Side-chain swaps in an antibody Fv against cystatin B

The target is cystatin B from Anas.

Target sequence: MLCGGASATKPATSETQKIADEVKPQLEEKEGKTFDVFTAVEYKTQVVAGTNYFIKVHVGNDEFVHLRVFKSLPHENKPLSLHGYQSSKLKHDELTYF

Starting Fv, with VH and VL each numbered sequentially: VH: DVQLQESGPSLVKPSQTLSLTCSVTGDSVKRRSWSWIRKFPGNRLEYMGFVNSKGSTYYNPSLKSRISITRDTSKNQYYLDLNSVTTEDTATYYCANRTLEYWGQGTLVTVSA VL: DIVLTQSPATLSVTPGNSVSLSCRASQSIEFVLHWYQQKSHESPRLLIKYIDIRESGIPSRFSGSGSGTDFTLSINSVETEDFGMYFCQQVLTDPYTFGGGTKLEIK

The two are predicted to dock like this:
């Protein structure tokens, strides 16, 4: 549910793509495959003790995945972490909190 | 490391089929999407198409069904066939992955009588 | 197809000076724009992806900027090894398309 500040869904930017690319290896390991196309399309954020990014990523063939990426507080200096994901999504499936 | 190498004839006559092979090392052909690109005299680049990890293909409409991209996963190779070539198909042909991070060395194919 | 127009076609520069190469798209490609370098007798090399993300091993003198339809590759303090062709590419929709290239040559 919405704890802390939550944002509306926004179009992806190159900064969104940097976040997605950083966790791409974690997703590929969990899925057991590589993604040739991995283009962020949109995202939203949720403020926690850090920030959750919920990112819709186009993976080709009109198929999408939704990522939950955790970014810790700046002074904690931890790498981005893939905390969850949903595969086999469609273009118009809305990003949810999961 | 992923490496790609093109092979095939350097000279093809008009109306024949241009056939090229890309040999892939350092990854499995069945795990990725693989593409063909060509560079014309005058430095124009054209993305020709790809074959994906499921064996499905995409072809640039500009090639008007003259193109076929196939693969042989047991040989770790994929192929380009371009039918009914003309002198306008003279170009350097490159194999690459779908999103063009890895490129072969390129092979010049001249189409002339 | 999305047309990418690069300008200038040729850019002459003395090593040590800085340059900017332009790429303009016929319609918005959002942020999905890549830059390639091709030196004589070599295959194209990916320099920058998604406007401004340098590939591993690319010197920091290369940078990208822009959005939507207008994009720029900047090279600060050009070195002799930088001469060659530069291409932009959109990867938003199939077919992927390239610009016509800018030749960077010694003045």
């Amino acid at each position: 549910m919405l704890c802390g500040g939550a944002s509306a869904t926004k179009p992806a930017t190159s900064e969104t793509q940097k976040i997605a690319d950083e966790v791409k290896p974690q997703l590929e390991e969990k899925e057991g495959k590589t993604f040739d196309v991995f283009t962020a399309v949109e995202y939203k954020t949720q403020v926690v003790a850090g920030t959750n990014y919920f990112i819709k990523v186009h993976v080709g063939n009109d198929e999408f995945v939704h990522l939950r990426v955790f970014k810790s507080l700046p002074h904690e200096n931890k790498p981005l972490s893939l905390h969850g994901y949903q595969s086999s999504k469609l273009k118009h499936d809305e990003l949810t909190y999961f | 490391d992923v490496q790609l190498q093109e092979s095939g004839p350097s000279l093809v006559k008009p109306s024949q089929t241009l056939s090229l092979t890309c040999s892939v090392t350092g990854d499995s052909v069945k795990r990725r999407s693989w593409s063909w690109i060509r560079k014309f005299p005058g430095n124009r680049l054209e993305y020709m198409g790809f074959v994906n990890s499921k064996g499905s293909t995409y072809y640039n409409p500009s090639l008007k069904s003259r193109i076929s991209i196939t693969r042989d996963t047991s040989k770790n190779q994929y192929y380009l066939d371009l039918n009914s070539v003309t002198t306008e198909d003279t170009a350097t042909y490159y194999c690459a992955n779908r999103t063009l991070e890895y490129w072969g060395q390129g092979t010049l194919v001249t189409v002339s009588a | 197809d999305i047309v990418l127009t690069q300008s200038p076609a040729t850019l002459s520069v003395t090593p040590g000076n800085s340059v900017s190469l332009s790429c303009r798209a016929s319609q918005s490609i959002e942020f999905v724009l890549h830059w390639y370098q091709q030196k004589s007798h070599e295959s194209p090399r990916l320099l920058i992806k998604y406007i401004d993300i340098r590939e591993s091993g690319i010197p920091s003198r290369f940078s990208g900027s822009g959005s939507g339809t207008d994009f720029t590759l900047s090279i600060n303090s050009v070195e002799t090894e930088d001469f060659g062709m530069y291409f932009c590419q959109q990867v938003l929709t199939d077919p992927y398309t390239f610009g016509g290239g800018t030749k960077l040559e010694i003045k």

All structures and binding effects described here are computer predictions, not measurements.

Trial 1. VL I53L, in CDR-L2, gives higher predicted affinity than the starting design. Both side chains rest against K18 in the target's helix. With the partner unchanged, the gain may come from leucine's shape fitting the aliphatic part of the lysine better. This variant becomes the reference, the design on which further swaps are made and judged.

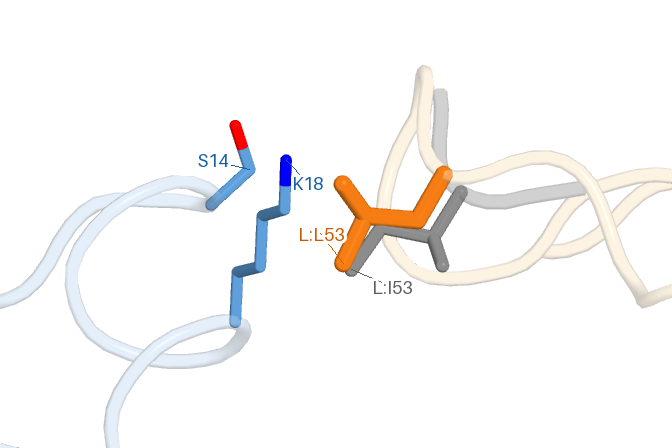
VL I53L near target S14 and K18, with the old side chain in gray, the new one in orange and target residues in blue. Dashes in these pictures mark polar contacts in a single prediction; the text counts only contacts that most of the models share.

Trial 2. With VH S33N in CDR-H1 and VL F31N in CDR-L1, predicted affinity is much lower. In the reference, VH S33 hydrogen-bonds to target D36 through both backbone and side chain, while VL F31 covers target A12, T13, S14 and Q17. The variant cannot be placed reliably on the target. Losing the broad aromatic face or crowding D36 could each be responsible, and neither swap is kept.

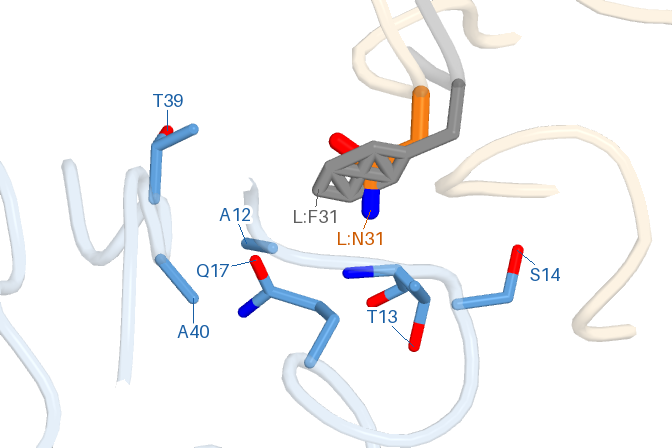
VL F31N with target A12, T13, S14 and Q17.

Trial 3. VH S33K together with VL F31L also leaves predicted affinity far below the reference, with no dependable binding mode. Lysine could in principle pair with target D36, but may be too long for the space serine occupies. Leucine stays hydrophobic but lacks the flat ring that lies across the start of the target's helix. The two effects cannot be separated, and both swaps are dropped.

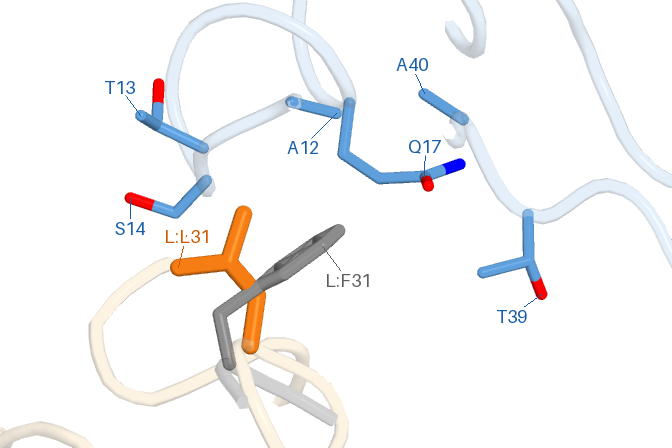
VL F31L overlaid on the reference pose, near target A12, T13, S14 and Q17.

Trial 4. VL K49Y, in the framework just before CDR-L2, lowers predicted affinity sharply. The lysine forms a salt bridge with D21 in the target's helix, and with tyrosine the Fv's position becomes uncertain. A neutral ring cannot replace that charge pairing, which suggests that this framework residue helps anchor the complex. K49 stays.

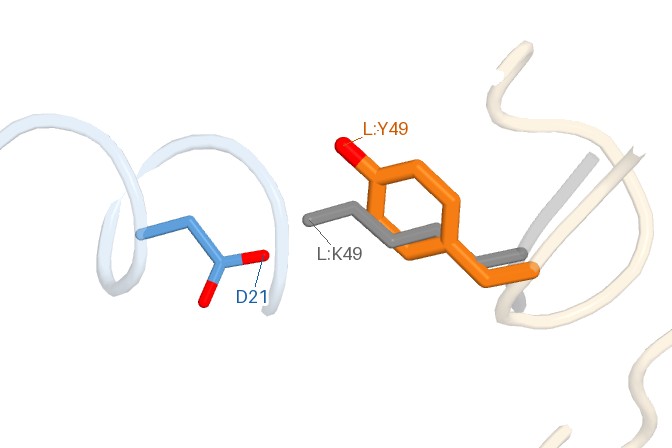
VL K49Y beside target D21.

Trial 5. After VH R98Q, in CDR-H3, predicted affinity is much lower. The arginine lies against target V37, whereas the glutamine variant yields no trustworthy complex. Arginine's reach may matter, as may its positive charge near the acidic target D36, although no salt bridge is seen. The reference keeps R98.

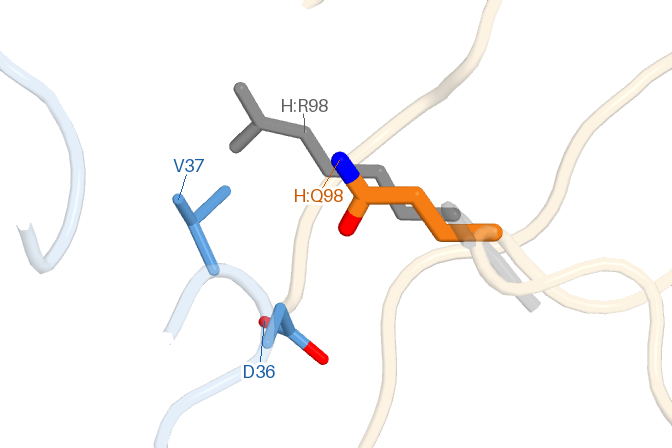
VH R98Q with target D36 and V37.

Trial 6. VL D52E, in CDR-L2, leaves predicted affinity about the same. Aspartate hydrogen-bonds to target S14. The longer glutamate simply rests against that serine, while VL Y50 gains a backbone hydrogen bond to it. One bond may be compensating for the other, and the swap is not adopted.

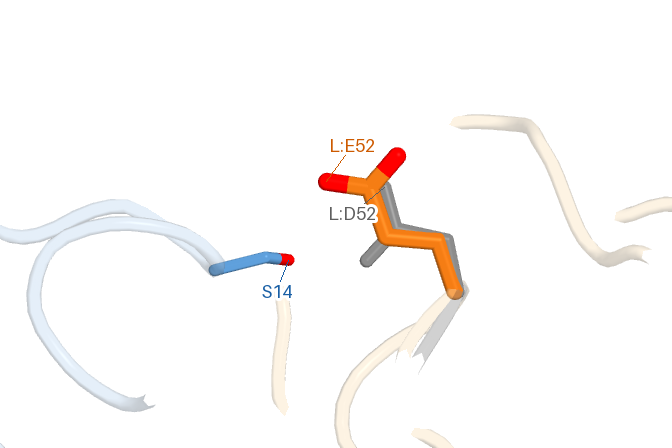
VL D52E beside target S14.

Trial 7. Swapping VH R32H in CDR-H1 makes little difference to predicted affinity. Arginine only grazes target T34 and D36, whereas histidine sits against them and hydrogen-bonds to both. The added contacts bring no evident benefit, perhaps because these polar groups are equally well served by water. R32 is retained.

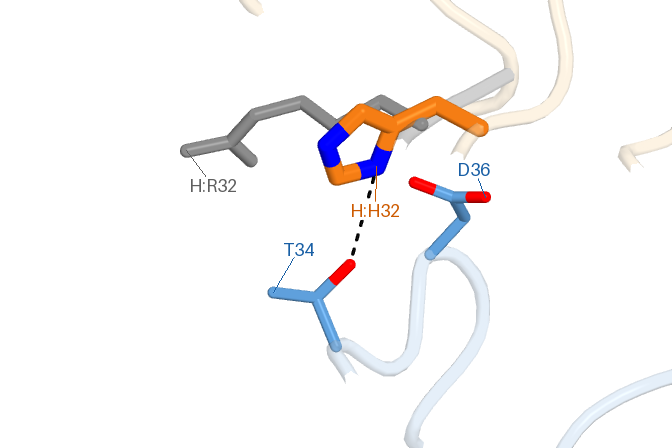
VH R32H with target T34 and D36.

Trial 8. With VH S33A, predicted affinity is higher. Alanine gives up the side-chain hydrogen bond to target D36 but keeps the backbone bond and the close contact. The hydroxyl is evidently dispensable and may cost more to desolvate than its bond returns. A preference for a small residue would also fit the asparagine and lysine results, though each of those came with a second swap. This variant is the new reference.

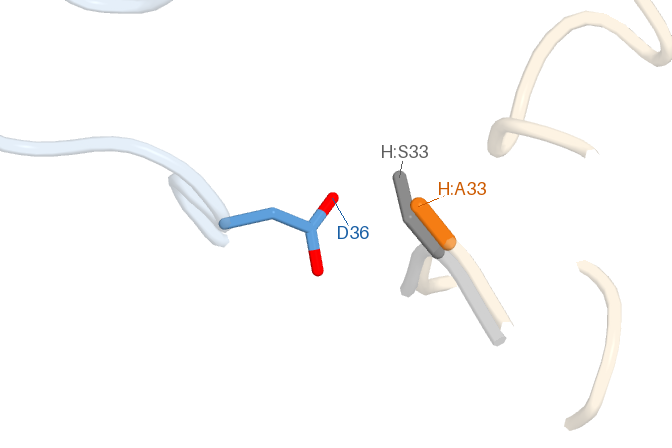
VH S33A beside target D36.

Trial 9. The CDR-L2 pair VL Y50W and VL I51L raises predicted affinity. Tyrosine lies against target Q17. Tryptophan keeps that contact, reaches T39 on a target strand and hydrogen-bonds to D21, a role suited to its indole NH. Position 51 has no persistent target contact as either residue. Tryptophan is therefore the likelier contributor, but it is not tested alone. Both swaps enter the reference.

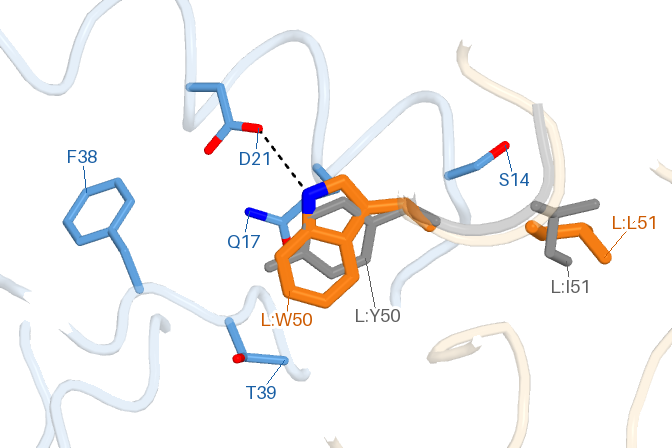
VL Y50W and VL I51L, with target S14, Q17, D21, F38 and T39.

Trial 10. Combining VH R31S in CDR-H1 with VH R98I in CDR-H3 gives far lower predicted affinity and an unresolved binding mode. In the reference, R31 makes a backbone hydrogen bond to target T34, and R98 now lies against target D36. Serine could in principle keep a backbone bond, so suspicion falls on R98I, in line with trial 5. However, the pair also removes two positive charges near an acidic loop. Neither swap is kept.

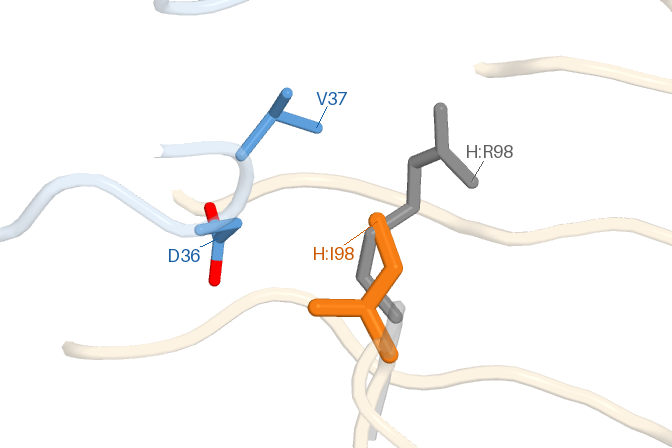
VH R98I overlaid on the reference pose, near target D36 and V37.

Trial 11. For VH R31Y alone, predicted affinity is essentially unchanged. The backbone hydrogen bond to target T34 survives, and neighboring VH R32 gains a salt bridge with target D36. Position 31 seems to work mainly through its backbone, though the new bridge could mask a loss from removing its arginine. The reference stands.

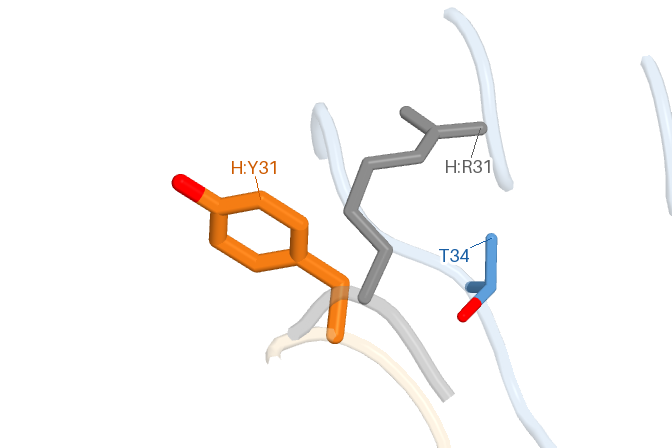
VH R31Y beside target T34.

Trial 12. When VL F31S is paired with VL D52N, predicted affinity is much lower. In the reference, both residues meet target S14, F31 as part of its broad contact and D52 through a hydrogen bond. The variant has no reliable placement. Serine removes the ring and asparagine removes the acid's charge, so either could weaken the hold on the start of the helix. Both are discarded.

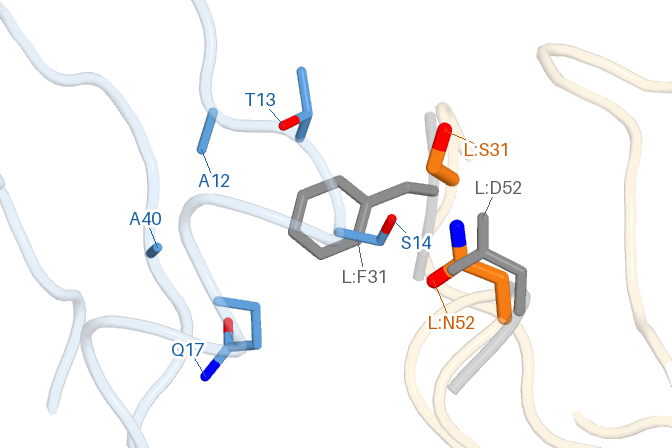
VL F31S and VL D52N overlaid on the reference pose, near target A12, T13, S14 and Q17.

Trial 13. VL E30Q in CDR-L1 and VL V91P in CDR-L3 together give higher predicted affinity. Neither position touches the target consistently before or after, so contacts do not explain the gain. Removing a negative charge or stiffening a loop might help indirectly, but neither swap can be credited alone. The pair is carried into the reference.

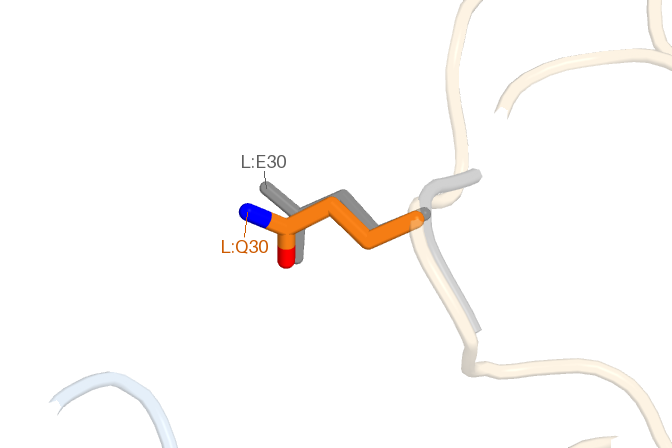
VL E30Q, with no target residue close enough to be drawn.

Trial 14. With VH R98D and VL L53Q, predicted affinity falls a long way, and the complex is no longer well defined. The first swap puts an acid where arginine lay against target D36, inviting repulsion. The second replaces the leucine against target K18 with a polar amide. Either could be costly, and the reference keeps both original residues.

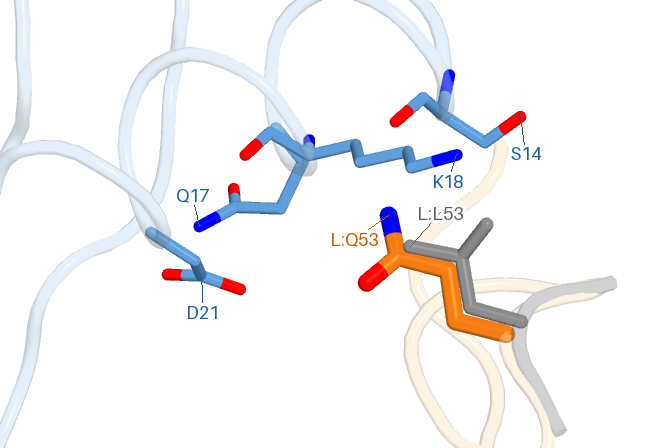
VL L53Q overlaid on the reference pose, near target S14, Q17, K18 and D21.

Trial 15. VL F31L, this time with VL Y96L in CDR-L3, gives much lower predicted affinity and no credible docking arrangement. F31 covers the start of the target's helix, while Y96 only brushes target V37, though it may also support the neighboring loops. Every variant lacking F31 fares badly, which points to the ring, but each also carries another swap. These two are dropped.

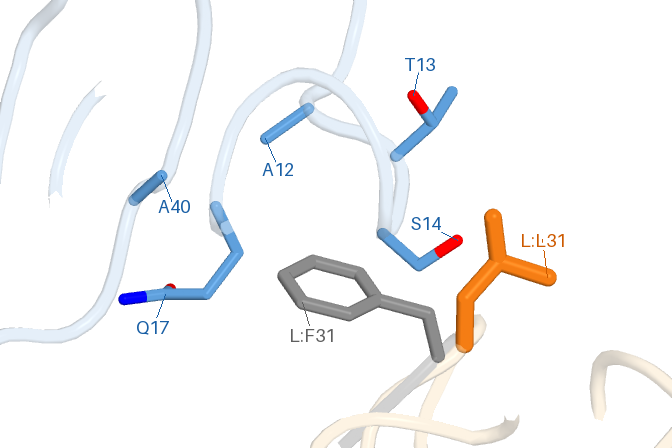
VL F31L overlaid on the reference pose, near target A12, T13, S14 and Q17.

The best design is the reference from trial 13, carrying VH S33A and VL E30Q, Y50W, I51L, I53L and V91P. Its predicted affinity is much higher than that of the start, and its interface is modelled with confidence.

Final Fv: VH: DVQLQESGPSLVKPSQTLSLTCSVTGDSVKRRAWSWIRKFPGNRLEYMGFVNSKGSTYYNPSLKSRISITRDTSKNQYYLDLNSVTTEDTATYYCANRTLEYWGQGTLVTVSA VL: DIVLTQSPATLSVTPGNSVSLSCRASQSIQFVLHWYQQKSHESPRLLIKWLDLRESGIPSRFSGSGSGTDFTLSINSVETEDFGMYFCQQPLTDPYTFGGGTKLEIK

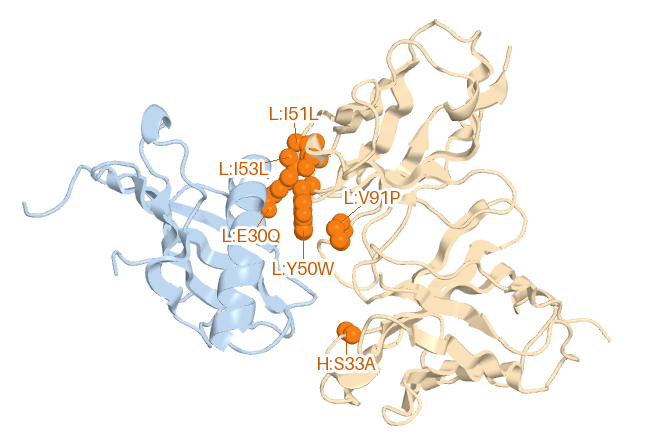
The whole final complex, with the target in pale blue, the Fv in pale orange and side chains that differ from the start as orange spheres.

On this target, the predictions favor a binder that holds the helix with VL and the T34–V37 loop with VH. Along the helix, they favor an aromatic ring at VL 31 over A12–Q17, a lysine at VL 49 for D21, and a leucine at VL 53 against K18. Tryptophan appears to suit VL 50, where it spans Q17, D21 and T39, and either acidic residue serves at VL 52 beside S14.

At the loop, the predictions favor a small alanine at VH 33 and an arginine at VH 98, both against D36, with VH T99 resting on V37. VH 31 supplies a backbone bond to T34 and tolerates tyrosine, while extra polar contacts from VH 32 bring no clear gain.

The clearest swaps to avoid are those that remove the charge of VL K49 or VH R98. Replacing VL F31 with a nonaromatic residue or enlarging VH 33 also looks unfavorable, though that evidence comes only from paired swaps.